# Fitting a minibinder to a DUF6894 protein from Aureimonas

Our target was a DUF6894 domain-containing protein from Aureimonas, possibly a single domain of it: MMRFFFDIRDKETLIRDPDGSEFPNLRTACQDATLAARELMAEALLRGKPLGGRAFEIRDANGTLLCTLPFNEAIPIG

Our starting point was this 80-residue minibinder: MSAEELIKKMEELLEIIKRLGEEPSSSSRELGDAIIEMIEVKSELMKMELSEEQQKRVDELVRQAVEVLRELTRRMKENQ

Here is the predicted structure of the unmutated complex.
Amino acid sequence: MMRFFFDIRDKETLIRDPDGSEFPNLRTACQDATLAARELMAEALLRGKPLGGRAFEIRDANGTLLCTLPFNEAIPIG
Amino acid sequence: MSAEELIKKMEELLEIIKRLGEEPSSSSRELGDAIIEMIEVKSELMKMELSEEQQKRVDELVRQAVEVLRELTRRMKENQ
Repeated sequence: MMRFFFDIRDKETLIRDPDGSEFPNLRTACQDATLAARELMAEALLRGKPLGGRAFEIRDANGTLLCTLPFNEAIPIG
Repeated sequence: MSAEELIKKMEELLEIIKRLGEEPSSSSRELGDAIIEMIEVKSELMKMELSEEQQKRVDELVRQAVEVLRELTRRMKENQ
């Protein structure tokens, strides 16, 4: 198990994940980020709260950026 | 844009979302862009005074878009 931090980038603002979450590997962490982003999009539709160009920035415990997932790319197709 | 024009835009976006959500080769970015645009249109409509009929139309369009997202998540879980 490794700890990954799911920071949210909104233009110049970075909202840091203070706790992180544990996953076996980066692939699994990115899959979870995809599910989380879709849930955020569903909530945004219901509430009418714009997401803009927000993205997850997935980091390890050392702060190394491992993956970026824009919310508009969080919907798996095929 | 007027409230009616924005609602028509939401209807067009929903049709795009439904089509892209059912196509196995659809681009994730295209579908995501359509959903984000629909959220923005709804945000604009919330700044307006809508009739009860207009609000009901908007609520139904949002409900259907959310259902597409939930169906895609359901399919992802079935393939794990």

The site comprised a helical stretch of the target from Q31 to R47, the loop from G48 to G52, and the tail from N72 to G78. The binder faced it with its second and third helices. Every structure and binding effect here came from calculation rather than experiment. Each mutant was built on the best design so far, the incumbent, and compared with it.

## S25→G/L31→R/I39→F

With S25→G/L31→R/I39→F in place, predicted binding was far weaker than for the starting design, and no reliable pose emerged. The binder's loop residue S25 had made no lasting contact, but L31 had rested on target I75, and I39 on target A44 and L45. Charge or extra bulk against these greasy surfaces may have been responsible, though we could not separate the substitutions.

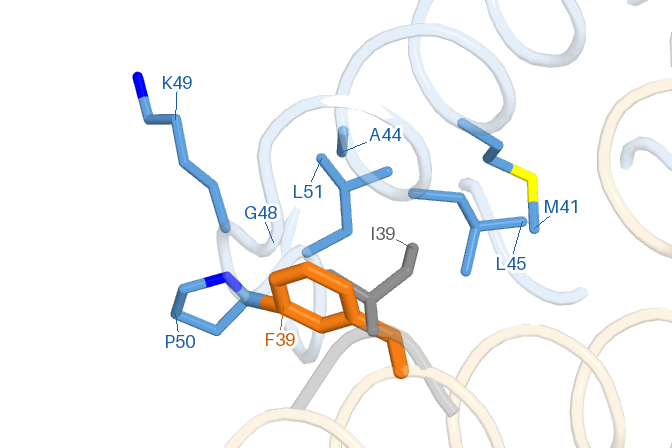
I39→F is shown near target A44, L45 and P50, with the old side chain gray, the new one orange and target residues blue. Only one of the repeated predictions is pictured each time, with dashes for its possible hydrogen bonds; a bond that most other predictions lack is treated as absent in the text.

## I36→L/I39→V/T73→N

As for I36→L/I39→V/T73→N, the binder was predicted to bind better, and this mutant became the incumbent. On helix 2, L36 kept target M41 and N72 and added L51, while the smaller V39 kept target A44 and L45 and added K49 and P50. On helix 3, N73 retained threonine's hydrogen bond to target R38 and made another to the backbone of target L35. Any of these could have helped, even as binder S28 lost its bonds to the target's tail.

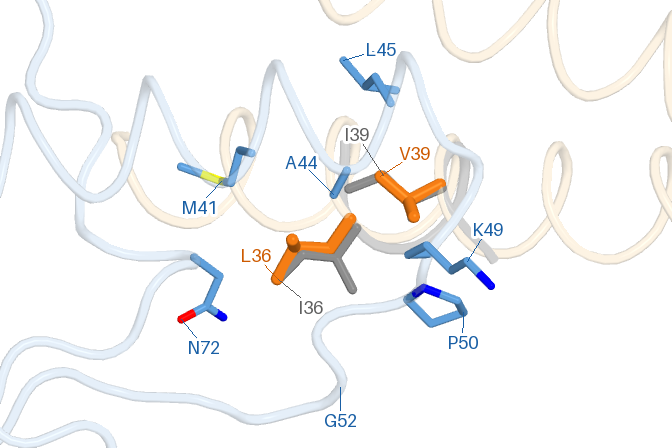
I39→V and I36→L are shown with target M41, A44, L45, P50 and N72.

## V62→Y

With V62→Y introduced, the computed affinity fell sharply, and the complex could not be modelled with confidence. Valine, on binder helix 3, had nestled against target L45 and L46. That spot probably had no room for tyrosine's ring and hydroxyl.

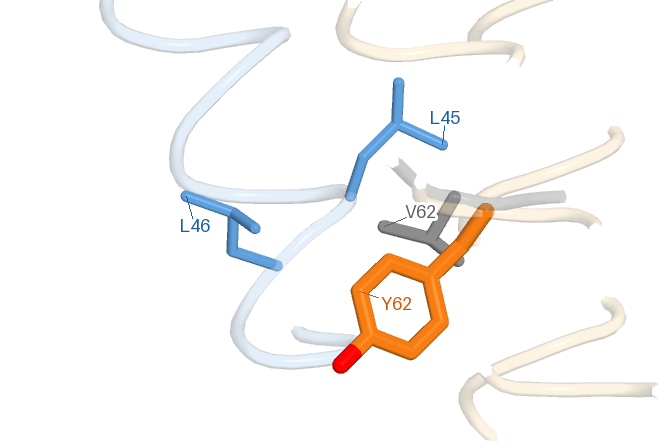
V62→Y is shown beside target L45 and L46.

## M46→Q

The predicted interaction between the target and the M46→Q mutant was essentially unaffected, so the incumbent stayed. At the end of binder helix 2, methionine had lain against target R47 and G48, whereas glutamine hydrogen-bonded to the backbone of R47. It looked like an even trade.

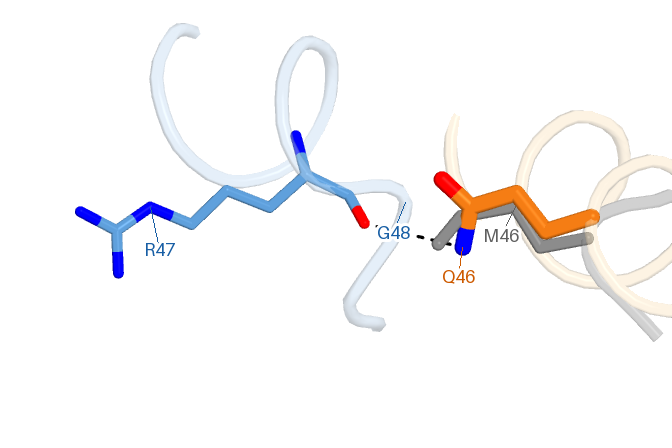
M46→Q is shown with target R47 and G48.

## M76→Q

With M76→Q in place, modelled binding was stronger, and we had a new incumbent. Methionine, late in binder helix 3, had touched target Q31, T34 and L35. Glutamine kept L35, reached target I77, and hydrogen-bonded to target R38 and the backbone of Q31. An amide can both donate and accept hydrogen bonds, which probably suited this partly polar patch.

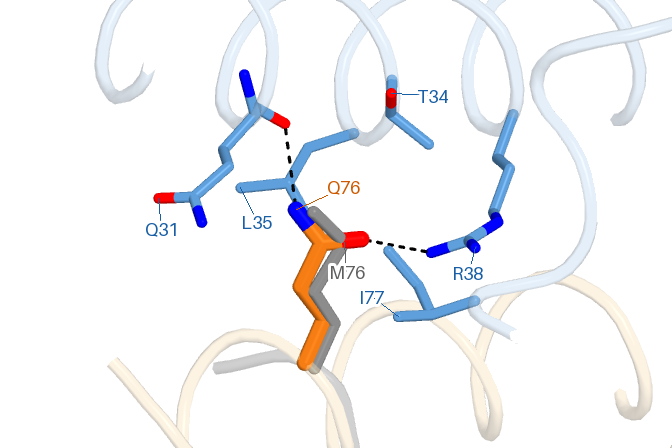
M76→Q is shown among target Q31, T34, L35, R38 and I77.

## L31→S/V39→A

As for L31→S/V39→A, the binder was expected to bind better, and both substitutions were carried forward. Binder S31 still touched target I75, and A39 held target A44 and L45 while giving up K49 and P50. Meanwhile, binder S28 regained its hydrogen bonds to the backbone of target E73 and I75. Perhaps smaller side chains let helix 2 settle more comfortably, but neither was tested alone.

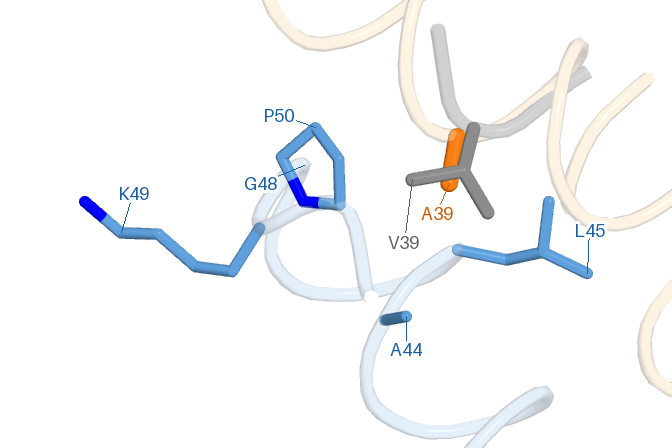
V39→A is shown with target A44, L45, K49 and P50.

## R70→I

With R70→I introduced, the predicted affinity held steady, and we kept arginine. Its salt bridge from helix 3 to target E39 vanished, as did binder N73's hydrogen bond to that glutamate, and isoleucine found no lasting partner. Those bonds apparently contributed little, as often happens when water competes for charged groups.

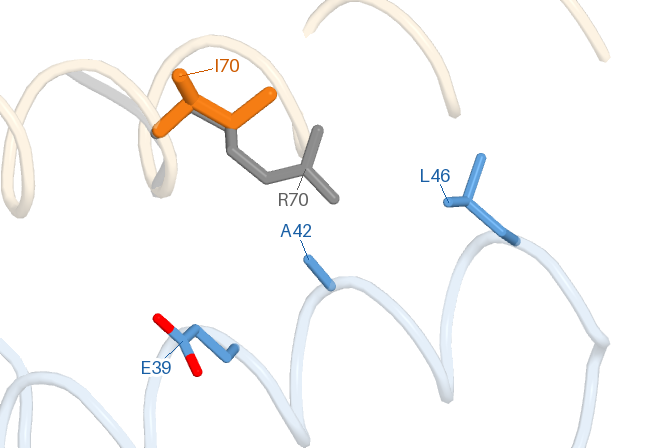
R70→I is shown near target E39, A42 and L46.

## N73→T

The modelled interaction between the target and the N73→T mutant suffered, so asparagine stayed. Threonine still touched target L35 and bonded to target R38, but lacked asparagine's hydrogen bonds to target E39 and the L35 backbone. Binder L72 also lost contact with R38. This reversion isolated one of our earlier substitutions, and suggested that the amide's longer reach mattered.

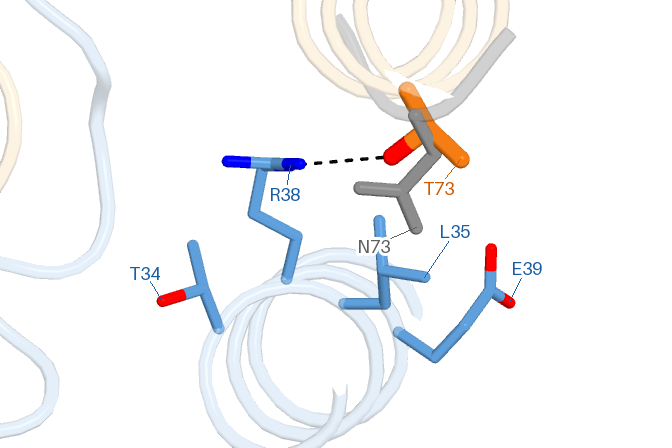
N73→T is shown with target L35, R38 and E39.

## L36→Q/L69→V/N73→Y

With L36→Q/L69→V/N73→Y in place, predicted binding was far weaker than for the incumbent. Binder Q36 gained a bond to the backbone of target L51 but lost target N72. Where L69 had packed against target R38, M41 and A42, the shorter valine only grazed the surface. Y73 kept target L35 but none of asparagine's hydrogen bonds. Helix 3 seemed to have lost both packing and polar anchoring, though the blame could not be divided.

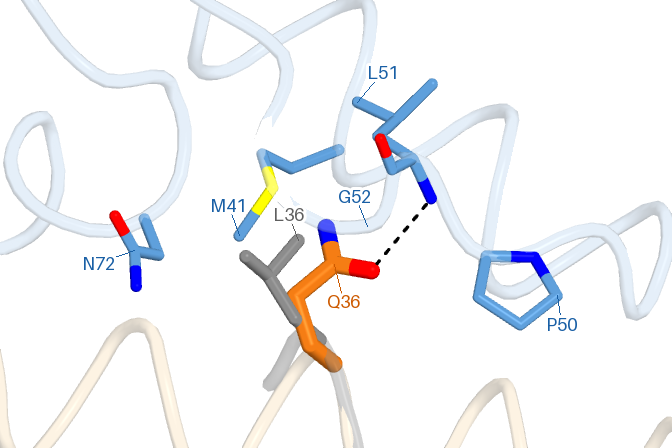
L36→Q is shown with target M41, L51 and N72.

## E40→D

As for E40→D, the binder was predicted to bind about as well as before, and glutamate stayed. Both acids leaned from helix 2 onto target P50, so side-chain length seemed unimportant here. A salt bridge appeared between binder R29 and target E73, without evident benefit.

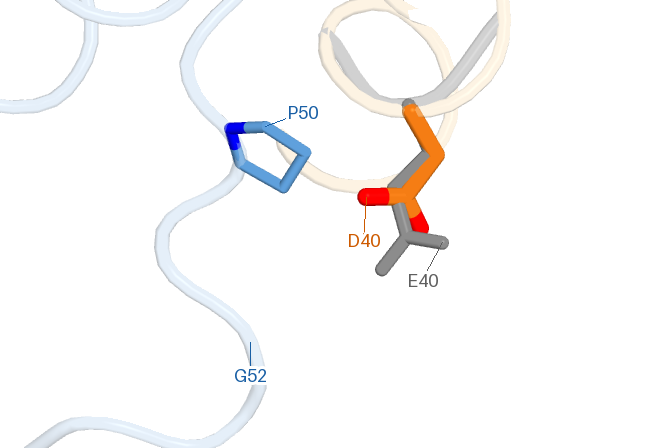
E40→D is shown beside target P50 and G52.

## K42→Q

With K42→Q introduced, the computed affinity barely moved, leaving the incumbent in place. From helix 2, lysine had hydrogen-bonded to the backbone of target L45 and L46, where the target's helix ends. Glutamine kept the L45 bond and the contact with target G48. A neutral donor was apparently enough.

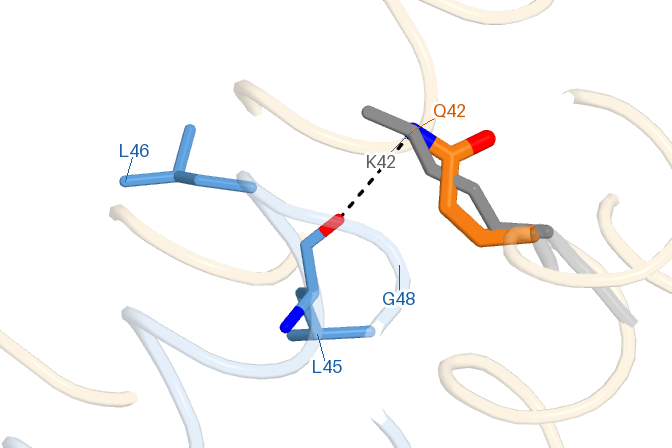
K42→Q is shown with target L45, L46 and G48.

## S43→L/M46→F

The predicted interaction between the target and the S43→L/M46→F mutant suffered, and we set it aside. Binder L43 added target G48 to serine's contact with P50, but F46 lost methionine's hold on target R47. Farther off, binder S28 lost its bond to target E73. Extra bulk beside the target's loop may have shifted helix 2.

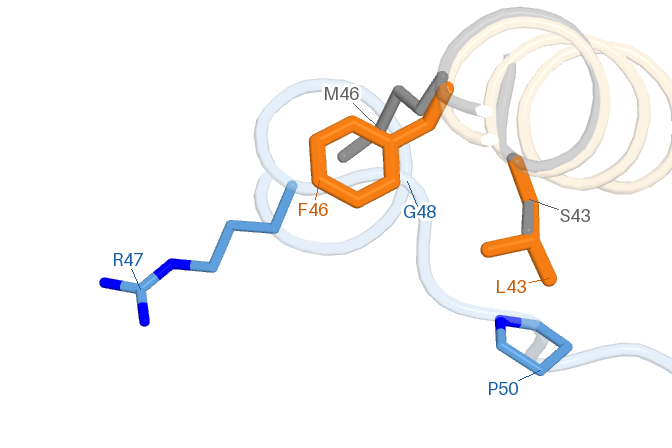
S43→L and M46→F are shown with target R47, G48 and P50.

## R29→E/A39→K

With R29→E/A39→K in place, modelled binding was weaker than for the incumbent. Binder R29 had only brushed the target's tail, whereas glutamate put a like charge close to target E73. Binder K39 kept target A44 but lost L45. The bonds from binder S28 disappeared too, and a new salt bridge between binder R70 and target E43 did not compensate. Repulsion, poorer packing or both could explain this.

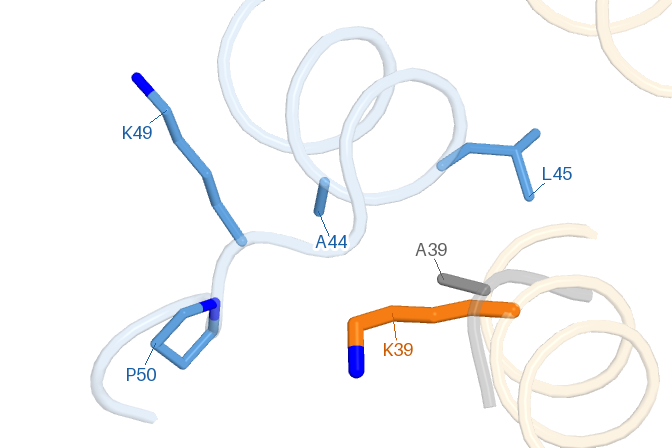
A39→K is shown near target A44, L45, K49 and P50.

## S27→N/L69→F

As for S27→N/L69→F, the binder was expected to bind far worse, and the incumbent remained. In the binder's loop, S27 had scarcely reached target I77, and asparagine made no stable contact. On helix 3, F69 kept target R38 and M41 but exchanged A42 for I75, while binder S28 lost its backbone partners. The ring may have pushed the tail out of register, although a contribution from N27 could not be excluded.

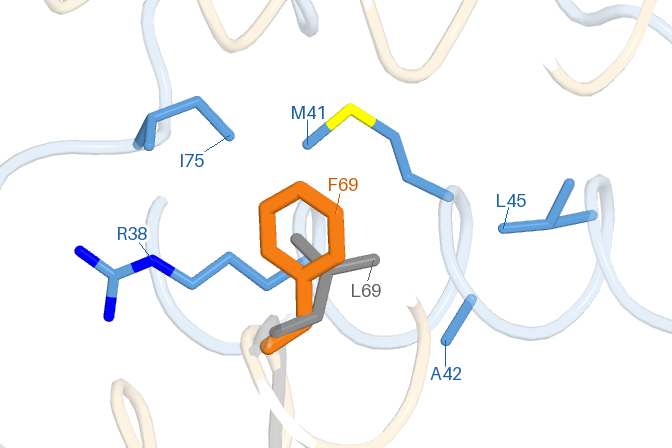
L69→F is shown among target R38, M41, A42 and I75.

## A39→D/L69→Q/L72→S

With A39→D/L69→Q/L72→S introduced, the predicted affinity collapsed, leaving no trustworthy pose. Binder A39 had covered target A44 and L45, L69 had covered target R38, M41 and A42, and L72 had covered target R38, I75 and P76. Making them all polar probably stripped away much of the interface's hydrophobic core.

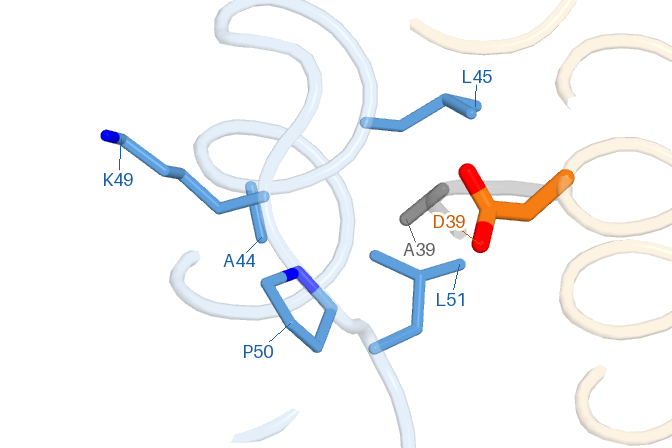
A39→D is shown with target A44, L45, P50 and L51.

## R29→Y/S31→D/A65→K

The computed interaction between the target and the R29→Y/S31→D/A65→K mutant suffered badly, again without a dependable pose. Binder R29 had been marginal, S31 had touched target I75, and A65, on helix 3, had just skimmed target L45. Charges beside those nonpolar residues were plausible culprits, but the lost contacts alone could not settle it.

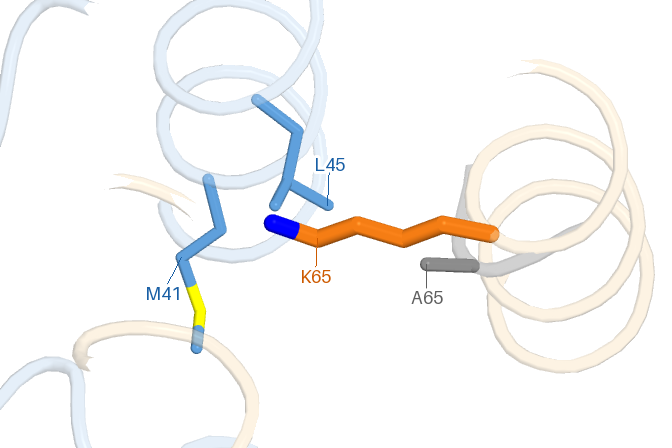
A65→K is shown near target M41 and L45, with the mutant laid onto the earlier design's pose.

## S28→F/S43→W

With S28→F/S43→W in place, predicted binding was weaker than for the incumbent. Binder F28 lay on target P76 but had no hydroxyl to bond with the backbone of target E73 and I75. Binder S31 and L72 also lost target I75. W43 touched target G48 and P50, much as leucine had. The looser hold on the tail offered a likely explanation, though the tryptophan may have contributed.

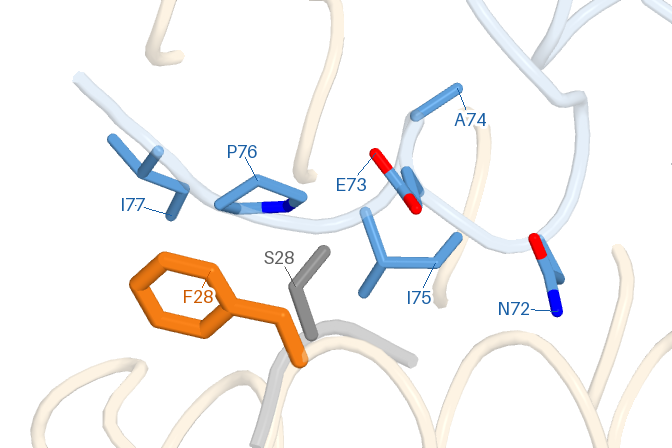
S28→F is shown with target E73, I75, P76 and I77.

## V62→Y/N73→L

As for V62→Y/N73→L, the binder was predicted to bind far worse, with no convincing pose. Leucine could not supply binder N73's hydrogen bonds to target L35, R38 and E39. But tyrosine in place of V62, against target L45 and L46, had already been as damaging alone, so we learned little about leucine.

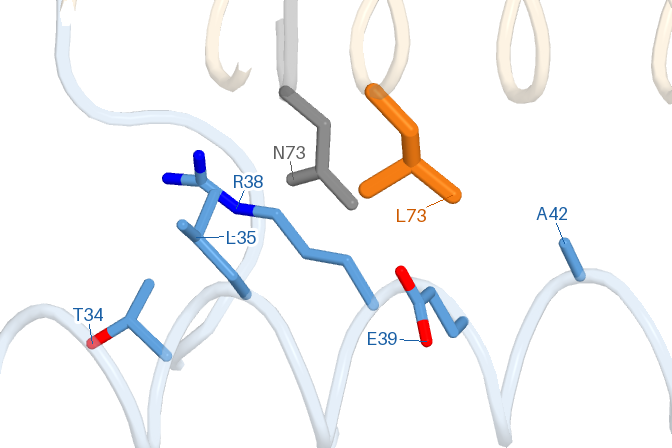
N73→L is shown near target L35, R38 and E39.

## What the predictions favored

The best design carried L31→S/I36→L/I39→A/T73→N/M76→Q. It had a confidently modelled interface and was predicted to bind far better than the start.

Its sequence was: MSAEELIKKMEELLEIIKRLGEEPSSSSRESGDAILEMAEVKSELMKMELSEEQQKRVDELVRQAVEVLRELNRRQKENQ

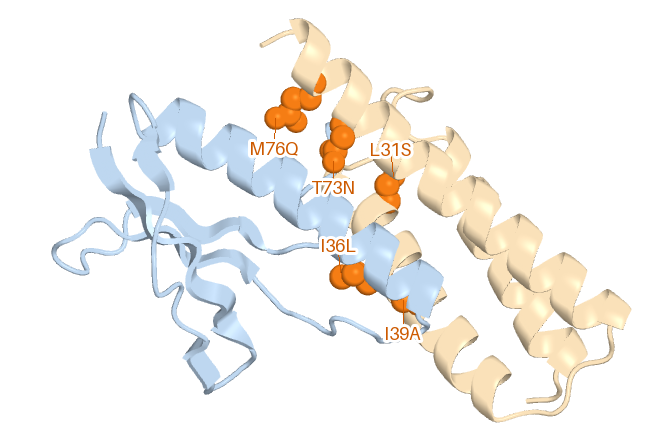
The final complex is shown with the target pale blue, the binder pale orange and side chains that differ from the start as orange spheres.

So what did this target want? At the center, the predictions favored aliphatic side chains of modest size. Binder I35, L36, M38, A39, V62, V66 and L69 covered the patch around target M41, A42, A44, L45 and L46, while binder L72 reached target I75 and P76.

Around that core, they favored well-placed polar groups. The clearest cases were the amides at binder positions 73 and 76, which bonded to target R38 and the nearby helical backbone. Small serines at binder positions 28 and 31 met the target's tail, though their support came only from combined substitutions. Binder positions 40, 42, 46 and 70 each tolerated the replacement tried alone.

The clearest thing to avoid was tyrosine at binder position 62. With less certainty, the predictions also argued against bulk or charge at binder position 39, replacing L69, large residues at 28 and 43, charge at 31 or 65, and an acid facing target E73.